# Side-chain replacements in a minibinder against YhaK

The target was the bacterial pirin-like protein YhaK: MDILNLILEGEAEYRDNEGHHVKAKAGEALLIATQPGVSYSEHNLSKEKSLTRIQIWLDACPERENSRVQKIKLHNSAHQLLASPDGSEGSLQLRQQVWLHQIELDKGEQVSLQLHGPRAYLQSIHGTVHAVAHDAEKQALTCGDGAFIRDESNITLVADTPLRALLIDLPV

The starting binder: LSDDRRILVFRGARDGELIARVDGRLIYRLRAETPEITYDAVAVYDERTGSPLGFEFNDVINGLRIRIEFSR

This is the structural model for those sequences.
């Protein structure tokens, strides 16, 4: 499994059974590549602040390799590639043919994304968004809604409110 | 029923079923399944305030799990 942790508020520590420690704070994304015989635990380090985070678990291809621990900064941009199969654009390197995008838009802003595969998943974290397919099919998502996108090479996201969302490009 | 839609929306826990009330928390579940995705979601709210405390989504078809923890 590849396990991504996006720390939005607070601070967390991850420990393995071999005595290794990794910390992640607000504005950081951490990838842990799990392996057989290694266990990991998670701890909230902030006594005075709550931990707000997003965890994403992705199946790993057995024939692919990556670094056991990777960490990057979350950017305050409309679009950031957080994770990819090859670590492009300084993204976290996955052991799966998946591209993970963070979307942060102000009200009325939009972004268009090219998809590598025929399937994608959109998760609204906060805010309301319209997703628009190339044939003008349009669907609205509110906070906590998800959308499965299929047979689409391009998707446009239009923020109806300030928006944080994840778009996960899931190839064949 | 043929479904031509390119965008299939899953309405979090709003269309879900209340499955538990435990320790001041309301726990909702929504399950939906298509040939392309299993949408199996659980949402947790503070019973007193209605504030979200957690969300979990599992899709075994695509090998994807998402868990969101909210500060409170």
């Amino acid at each position: 499994m590849d396990i991504l942790n996006l720390i939005l508020e607070g601070e967390a520590e991850y420990r393995d059974n071999e005595g290794h420690h990794v910390k992640a704070k607000a504005g950081e994304a951490l990838l842990i590549a799990t392996q057989p015989g290694v266990s990991y635990s998670e701890h909230n380090l902030s006594k005075e602040k709550s931990l707000t985070r997003i965890q994403i678990w992705l199946d790993a291809c057995p024939e692919r390799e990556n670094s056991r621990v990777q960490k990057i900064k979350l950017h305050n941009s409309a679009h950031q590639l957080l994770a990819s199969p090859d670590g492009s654009e300084g993204s976290l390197q996955l052991r799966q043919q998946v591209w993970l995008h963070q979307i942060e838009l102000d009200k009325g802003e939009q972004v268009s994304l090219q998809l590598h595969g025929p399937r994608a998943y959109l998760q609204s974290i906060h805010g309301t968004v319209h997703a628009v397919a190339h044939d003008a099919e349009k669907q609205a998502l509110t906070c906590g809604d998800g959308a499965f996108i299929r047979d689409e090479s391009n998707i446009t996201l239009v923020a109806d409110t300030p928006l944080r969302a994840l778009l996960i490009d899931l190839p064949v | 029923l043929s479904d031509d839609r390119r965008i299939l929306v899953f309405r979090g826990a709003r269309d879900g079923e209340l499955i538990a009330r435990v320790d001041g928390r309301l726990i909702y579940r929504l399950r939906a399944e298509t040939p392309e995705i299993t949408y199996d979601a659980v949402a947790v709210y503070d019973e007193r305030t209605g504030s979200p405390l957690g969300f979990e989504f599992n899709d075994v078809i695509n090998g994807l799990r998402i868990r969101i923890e909210f500060s409170r």

Nothing here was measured experimentally; all structures and binding effects were computational predictions.

## 1. Leu64Phe and Glu69Ala

Due to Leu64Phe and Glu69Ala, the predicted interaction was undermined, so the starting design remained the reference, the best design so far. Binder Leu64 had rested against target Leu58, Tyr121 and Ile168; the bulkier phenylalanine traded Leu58 for Leu170. Binder Ala69 kept the backbone hydrogen bond to target Arg53 but lost glutamate's packing and salt bridge there. Neither replacement could be blamed alone.

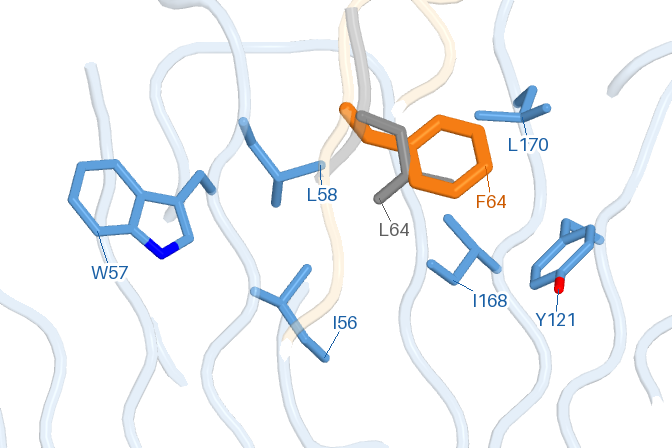
Leu64Phe, with the old side chain gray, the new one orange, and target residues including Leu58, Tyr121 and Ile168 blue. In every panel, a dashed line is a polar contact in that particular model; only those that persist from model to model count as bonds in the text.

## 2. Arg11Lys and Glu69Leu

What Arg11Lys and Glu69Leu did was sharply reduce predicted binding. In a binder loop, Lys11 preserved the salt bridge to target Asp145 but lost arginine's hydrogen bond to the Ala140 backbone. Binder residue 69 switched backbone partners from target Arg53 to Gln55. The whole binder shifted, and its Arg14 left target Thr142 and Asp145, so the cost may have reflected the broader rearrangement.

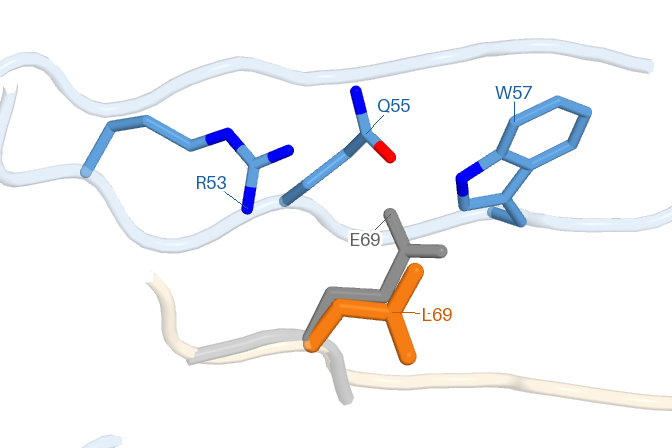
Glu69Leu near target Arg53, Gln55 and Trp57, with the old binder superimposed on the new pose.

## 3. Phe55Arg and Gly63Lys

Carrying Phe55Arg and Gly63Lys, the binder was predicted to bind far worse than the reference. Its strand residue Phe55 had lain against target Gln123, and its loop residue Gly63 had shared a backbone hydrogen bond with target Asp59. Both replacements added positive charge, and lysine allows fewer backbone shapes than glycine. The variant could not be placed reliably, however, so no new contacts could explain the result.

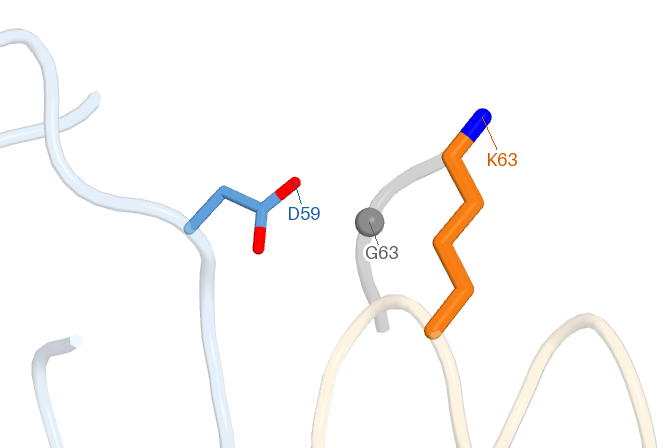
Gly63Lys near target Asp59, with the variant superimposed on the earlier design's pose.

## 4. Glu36Asp and Ile37Leu

Due to Glu36Asp and Ile37Leu, the modelled interaction was weakened. The binder's shorter Asp36 still formed a salt bridge with target Arg150, and its backbone bonded to target Arg119. On the adjoining binder strand, Leu37 retained target Phe148 but lost Tyr121. Binder Tyr39 also left that tyrosine, although Phe10 gained it. Moving the side chain's branch point may have spoiled the fit against these rings.

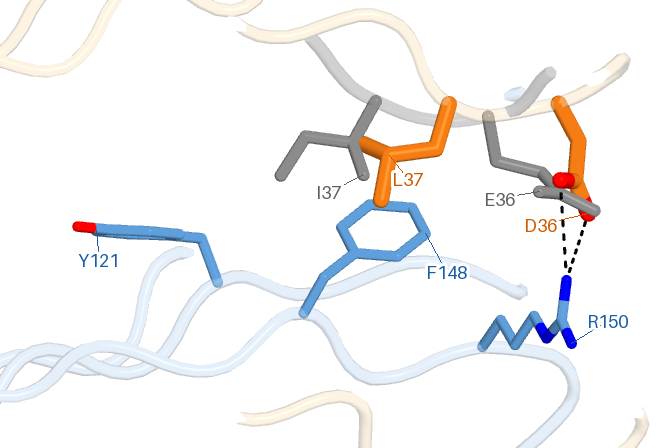
Glu36Asp and Ile37Leu beside target Tyr121, Phe148 and Arg150.

## 5. Asp3Gln and Leu64Met

What Asp3Gln and Leu64Met did, basically, was reduce computed binding. Binder loop residue 3 kept its backbone hydrogen bond to target Arg150. The flexible Met64 met target Gln96, Val98 and Pro171 in place of Leu58, Tyr121 and Ile168, and the binder settled differently. The contacts pointed toward methionine as the cause without proving it.

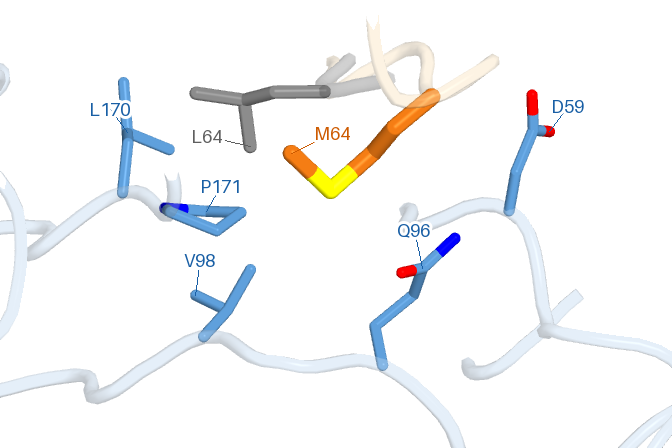
Leu64Met near target Gln96, Val98 and Pro171, with the old binder superimposed on the new pose.

## 6. Ile37Leu and Leu64Glu

Carrying Ile37Leu and Leu64Glu, the binder was expected to bind far worse than the reference. The pose moved, and binder residue 37 lost target Tyr121 and Phe148, merely grazing Arg119. Binder Glu64 lay against target Gln96 and Pro171 and formed a salt bridge with Arg119. That charge pair apparently could not repay the hydrophobic packing lost at both positions.

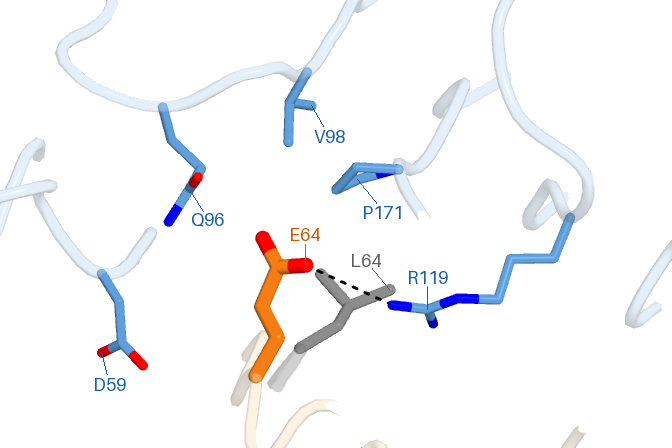
Leu64Glu near target Gln96, Arg119 and Pro171, with the old binder superimposed on the new pose.

## 7. Asp4Arg and Gly12Pro

Due to Asp4Arg and Gly12Pro, the predicted interaction was reinforced, and this variant became the reference. Binder Asp4 had hardly reached the target; the longer arginine formed a salt bridge with target Asp151 and lay along Arg150 despite their like charges. Binder Pro12 gave up glycine's backbone hydrogen bond to target Asp145 but may have stiffened its loop. Either could have helped, even as binder Arg14 lost target Thr142 and Asp145.

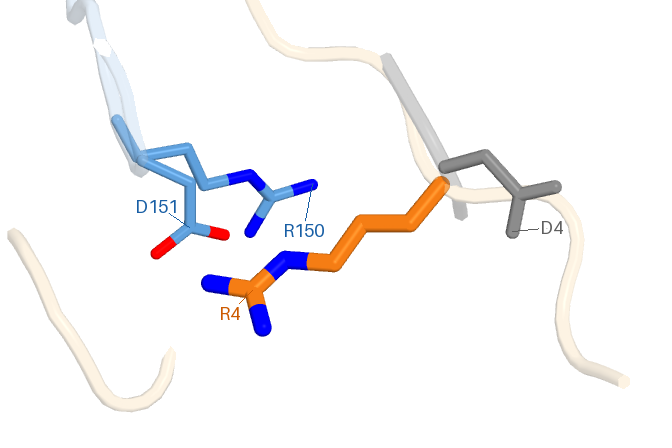
Asp4Arg beside target Arg150 and Asp151.

## 8. Pro52Leu and Asp59Val

What Pro52Leu and Asp59Val did was boost predicted binding, and both were carried forward. Binder loop residue Pro52 had touched target Cys143; leucine also reached Ile125 and Gly144. On a binder strand, Asp59 had lacked a steady partner, whereas valine met target Tyr121. Both replacements plausibly buried more nonpolar surface, and binder Tyr45 gained contact with target Cys143.

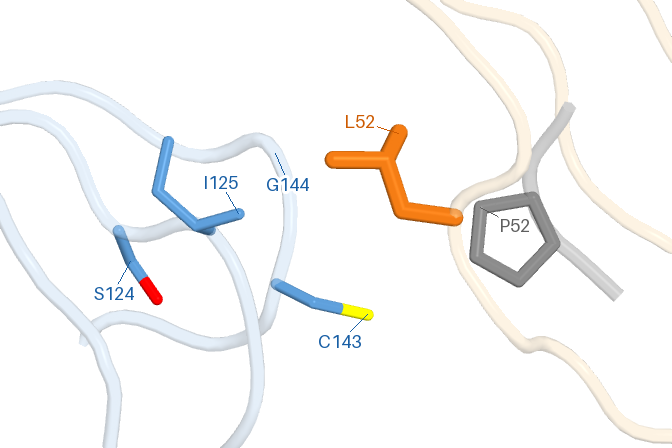
Pro52Leu beside target Ile125, Cys143 and Gly144.

## 9. Arg6Tyr and Glu69Tyr

Carrying Arg6Tyr and Glu69Tyr, the binder was predicted to bind like the reference, which was retained. In a binder loop, Tyr6 exchanged salt bridges with target Asp135 and Glu152 for packing against Phe148 and Arg150. Binder residue 69, whose backbone by now paired with target Gln55, lost its salt bridge to Arg53. Both positions kept their backbone pairing, which perhaps mattered more than charge.

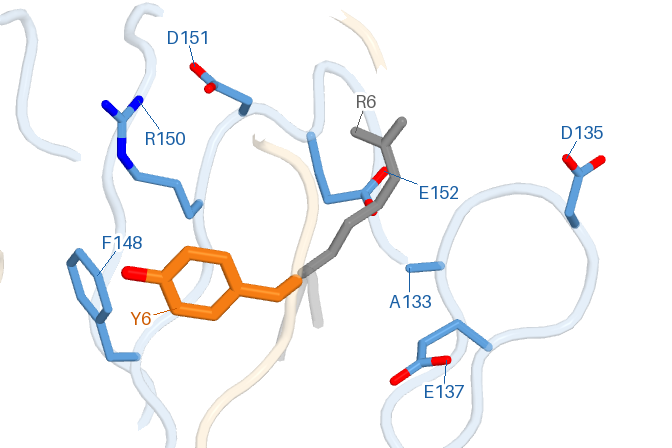
Arg6Tyr among target Asp135, Phe148, Arg150 and Glu152.

## 10. Arg11Ser and Glu69Arg

With Arg11Ser and Glu69Arg, the modelled interaction was undisturbed, and neither was kept. Binder Ser11 lost the hydrogen bond to target Ala140 but made one to Asp145. Binder Arg69 lost the salt bridge to target Arg53 while still pairing with Gln55 and leaning on Trp57. Even reversing that charge seemed tolerable.

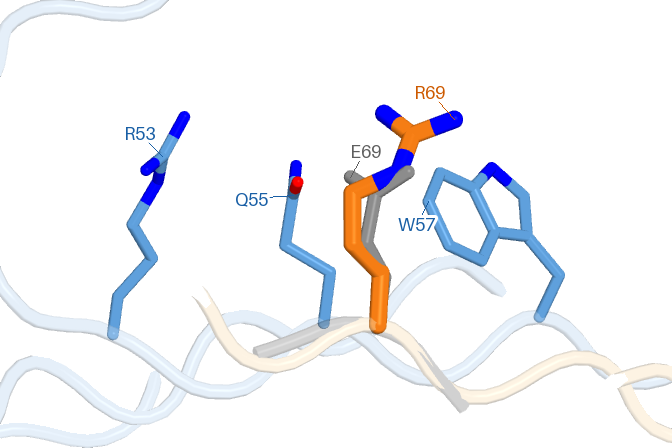
Glu69Arg beside target Arg53, Gln55 and Trp57.

## 11. Arg6Ser and Glu69Asn

What Arg6Ser and Glu69Asn did, basically, was leave predicted binding as it was, so the reference stood. Salt bridges gave way to hydrogen bonds, from binder Ser6 to target Glu137 and Glu152, and from binder Asn69 to target Arg53. With backbone pairing intact, neutral polar groups apparently sufficed.

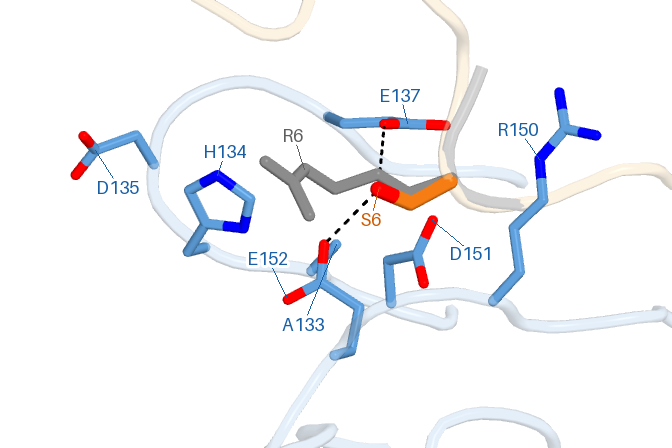
Arg6Ser among target Asp135, Glu137, Arg150 and Glu152.

## 12. Arg5Tyr and Phe70Tyr

Carrying Arg5Tyr and Phe70Tyr, the binder was expected to bind like the reference and did not displace it. Its Tyr5 traded a backbone hydrogen bond to target Arg150 for packing against Phe148 and Arg150. Its strand residue 70 extended from target Thr52 to Ile54 and Ile125 as well. Losses elsewhere, including binder Arg6's salt bridge to target Asp135, may have offset these gains.

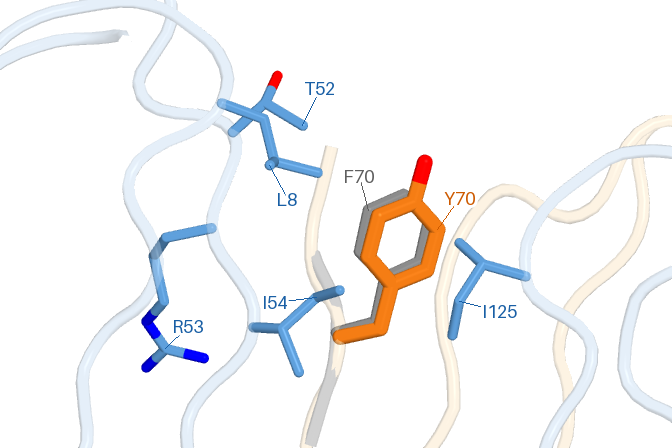
Phe70Tyr beside target Thr52, Ile54 and Ile125.

## 13. Arg6Lys and Glu69Arg

With Arg6Lys and Glu69Arg, the computed interaction was undisturbed, and the reference stayed. Binder Lys6 preserved both salt bridges to target Asp135 and Glu152, as suits another positive side chain, though it lost the bonds to Glu137 and Asp151. Binder Arg69 again held target Gln55 and Trp57, suggesting that the Arg53 salt bridge was dispensable here.

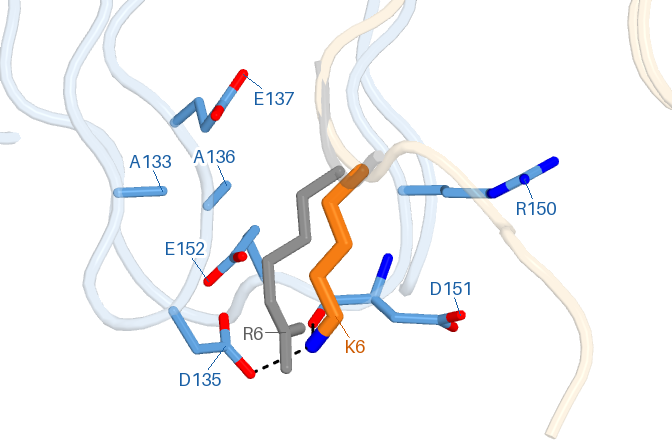
Arg6Lys among target Asp135, Arg150 and Glu152.

## 14. Arg5His and Ile37Met

What Arg5His and Ile37Met did was leave modelled binding about level, and neither was adopted. Binder His5 kept the hydrogen bond to target Arg150 through its backbone. Binder Met37 covered target Phe148 as isoleucine had, so a flexible hydrophobic side chain seemed adequate there.

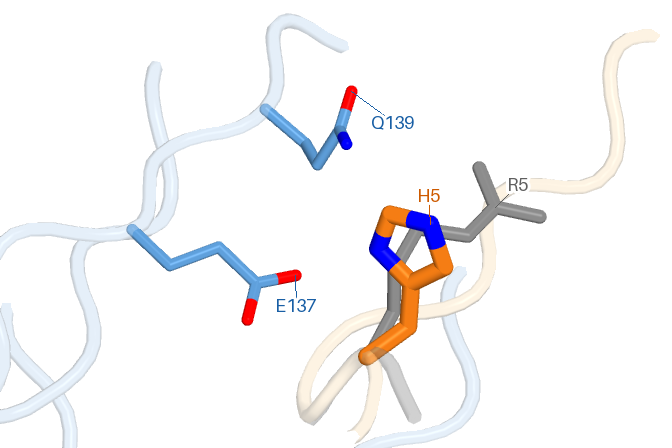
Arg5His near target Glu137 and Gln139.

## 15. Phe55Leu and Phe57Ile

Carrying Phe55Leu and Phe57Ile, the binder was predicted to bind better than the reference and took its place. On one binder strand, Phe55 had touched target Ile125, and Phe57 target Gln123 and Gly144. Both smaller side chains now rested against Gln123. They may have fitted more comfortably than two rings, but the contacts alone did not explain the gain.

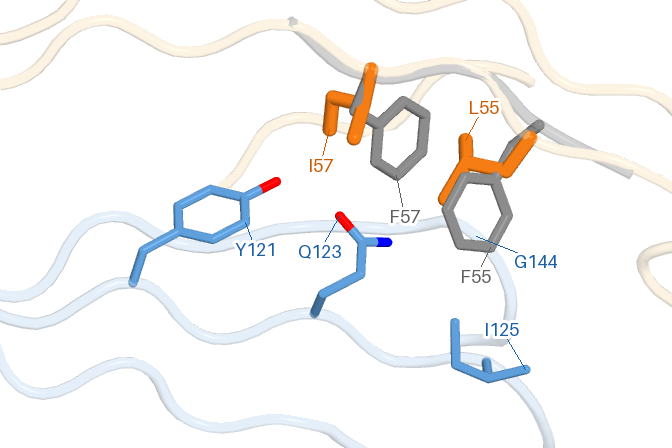
Phe55Leu and Phe57Ile near target Tyr121, Gln123, Ile125 and Gly144.

## 16. Glu36Leu and Arg65Ala

With Glu36Leu and Arg65Ala, the predicted interaction was undisturbed, and the reference was kept. Binder Leu36 lost the salt bridge to target Arg150 but lay against Arg150 and Phe148, so packing perhaps substituted for charge. Binder Ala65 was too short to maintain arginine's contact with target Asp59, at little apparent cost.

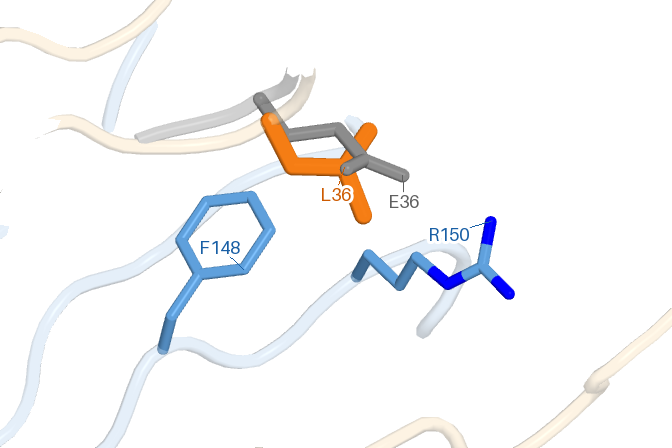
Glu36Leu beside target Phe148 and Arg150.

## The best design and what the predictions favored

Variant 15 ranked highest, with far better predicted binding than the start. It combined Asp4Arg, Gly12Pro, Pro52Leu, Phe55Leu, Phe57Ile and Asp59Val.

Its sequence: LSDRRRILVFRPARDGELIARVDGRLIYRLRAETPEITYDAVAVYDERTGSLLGLEINVVINGLRIRIEFSR

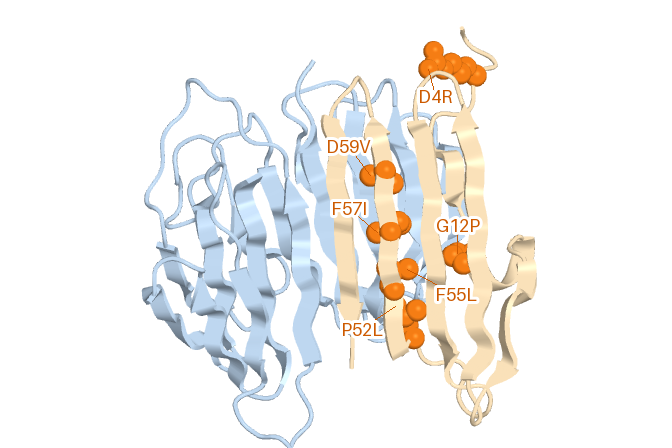
The final complex, with the target pale blue, the binder pale orange and side chains differing from the start as orange spheres.

The predictions favored two binder strands paired with the target's backbone: Leu8 and Phe10 with target Phe148 and Gly146, and Arg67, Glu69 and Ser71 with target Trp57, Gln55 and Arg53. Hydrophobic side chains at binder positions 7, 9, 66, 68 and 70 packed alongside.

Elsewhere they favored aliphatic binder residues: Leu52 by target Ile125 and Cys143, Leu55 and Ile57 by Gln123, Val59 by Tyr121, and isoleucine or methionine at 37 by Phe148. Binder Arg4, facing target Asp151, was favored together with Pro12. Binder positions 5, 6, 11, 36, 65 and 69 tolerated different chemistry in the later references.

The predictions disfavored variants with phenylalanine, methionine or glutamate in place of binder Leu64, those with leucine at 37, and the pairs Phe55Arg with Gly63Lys and Arg11Lys with Glu69Leu. Because replacements always came in pairs, each single-position preference remained an inference.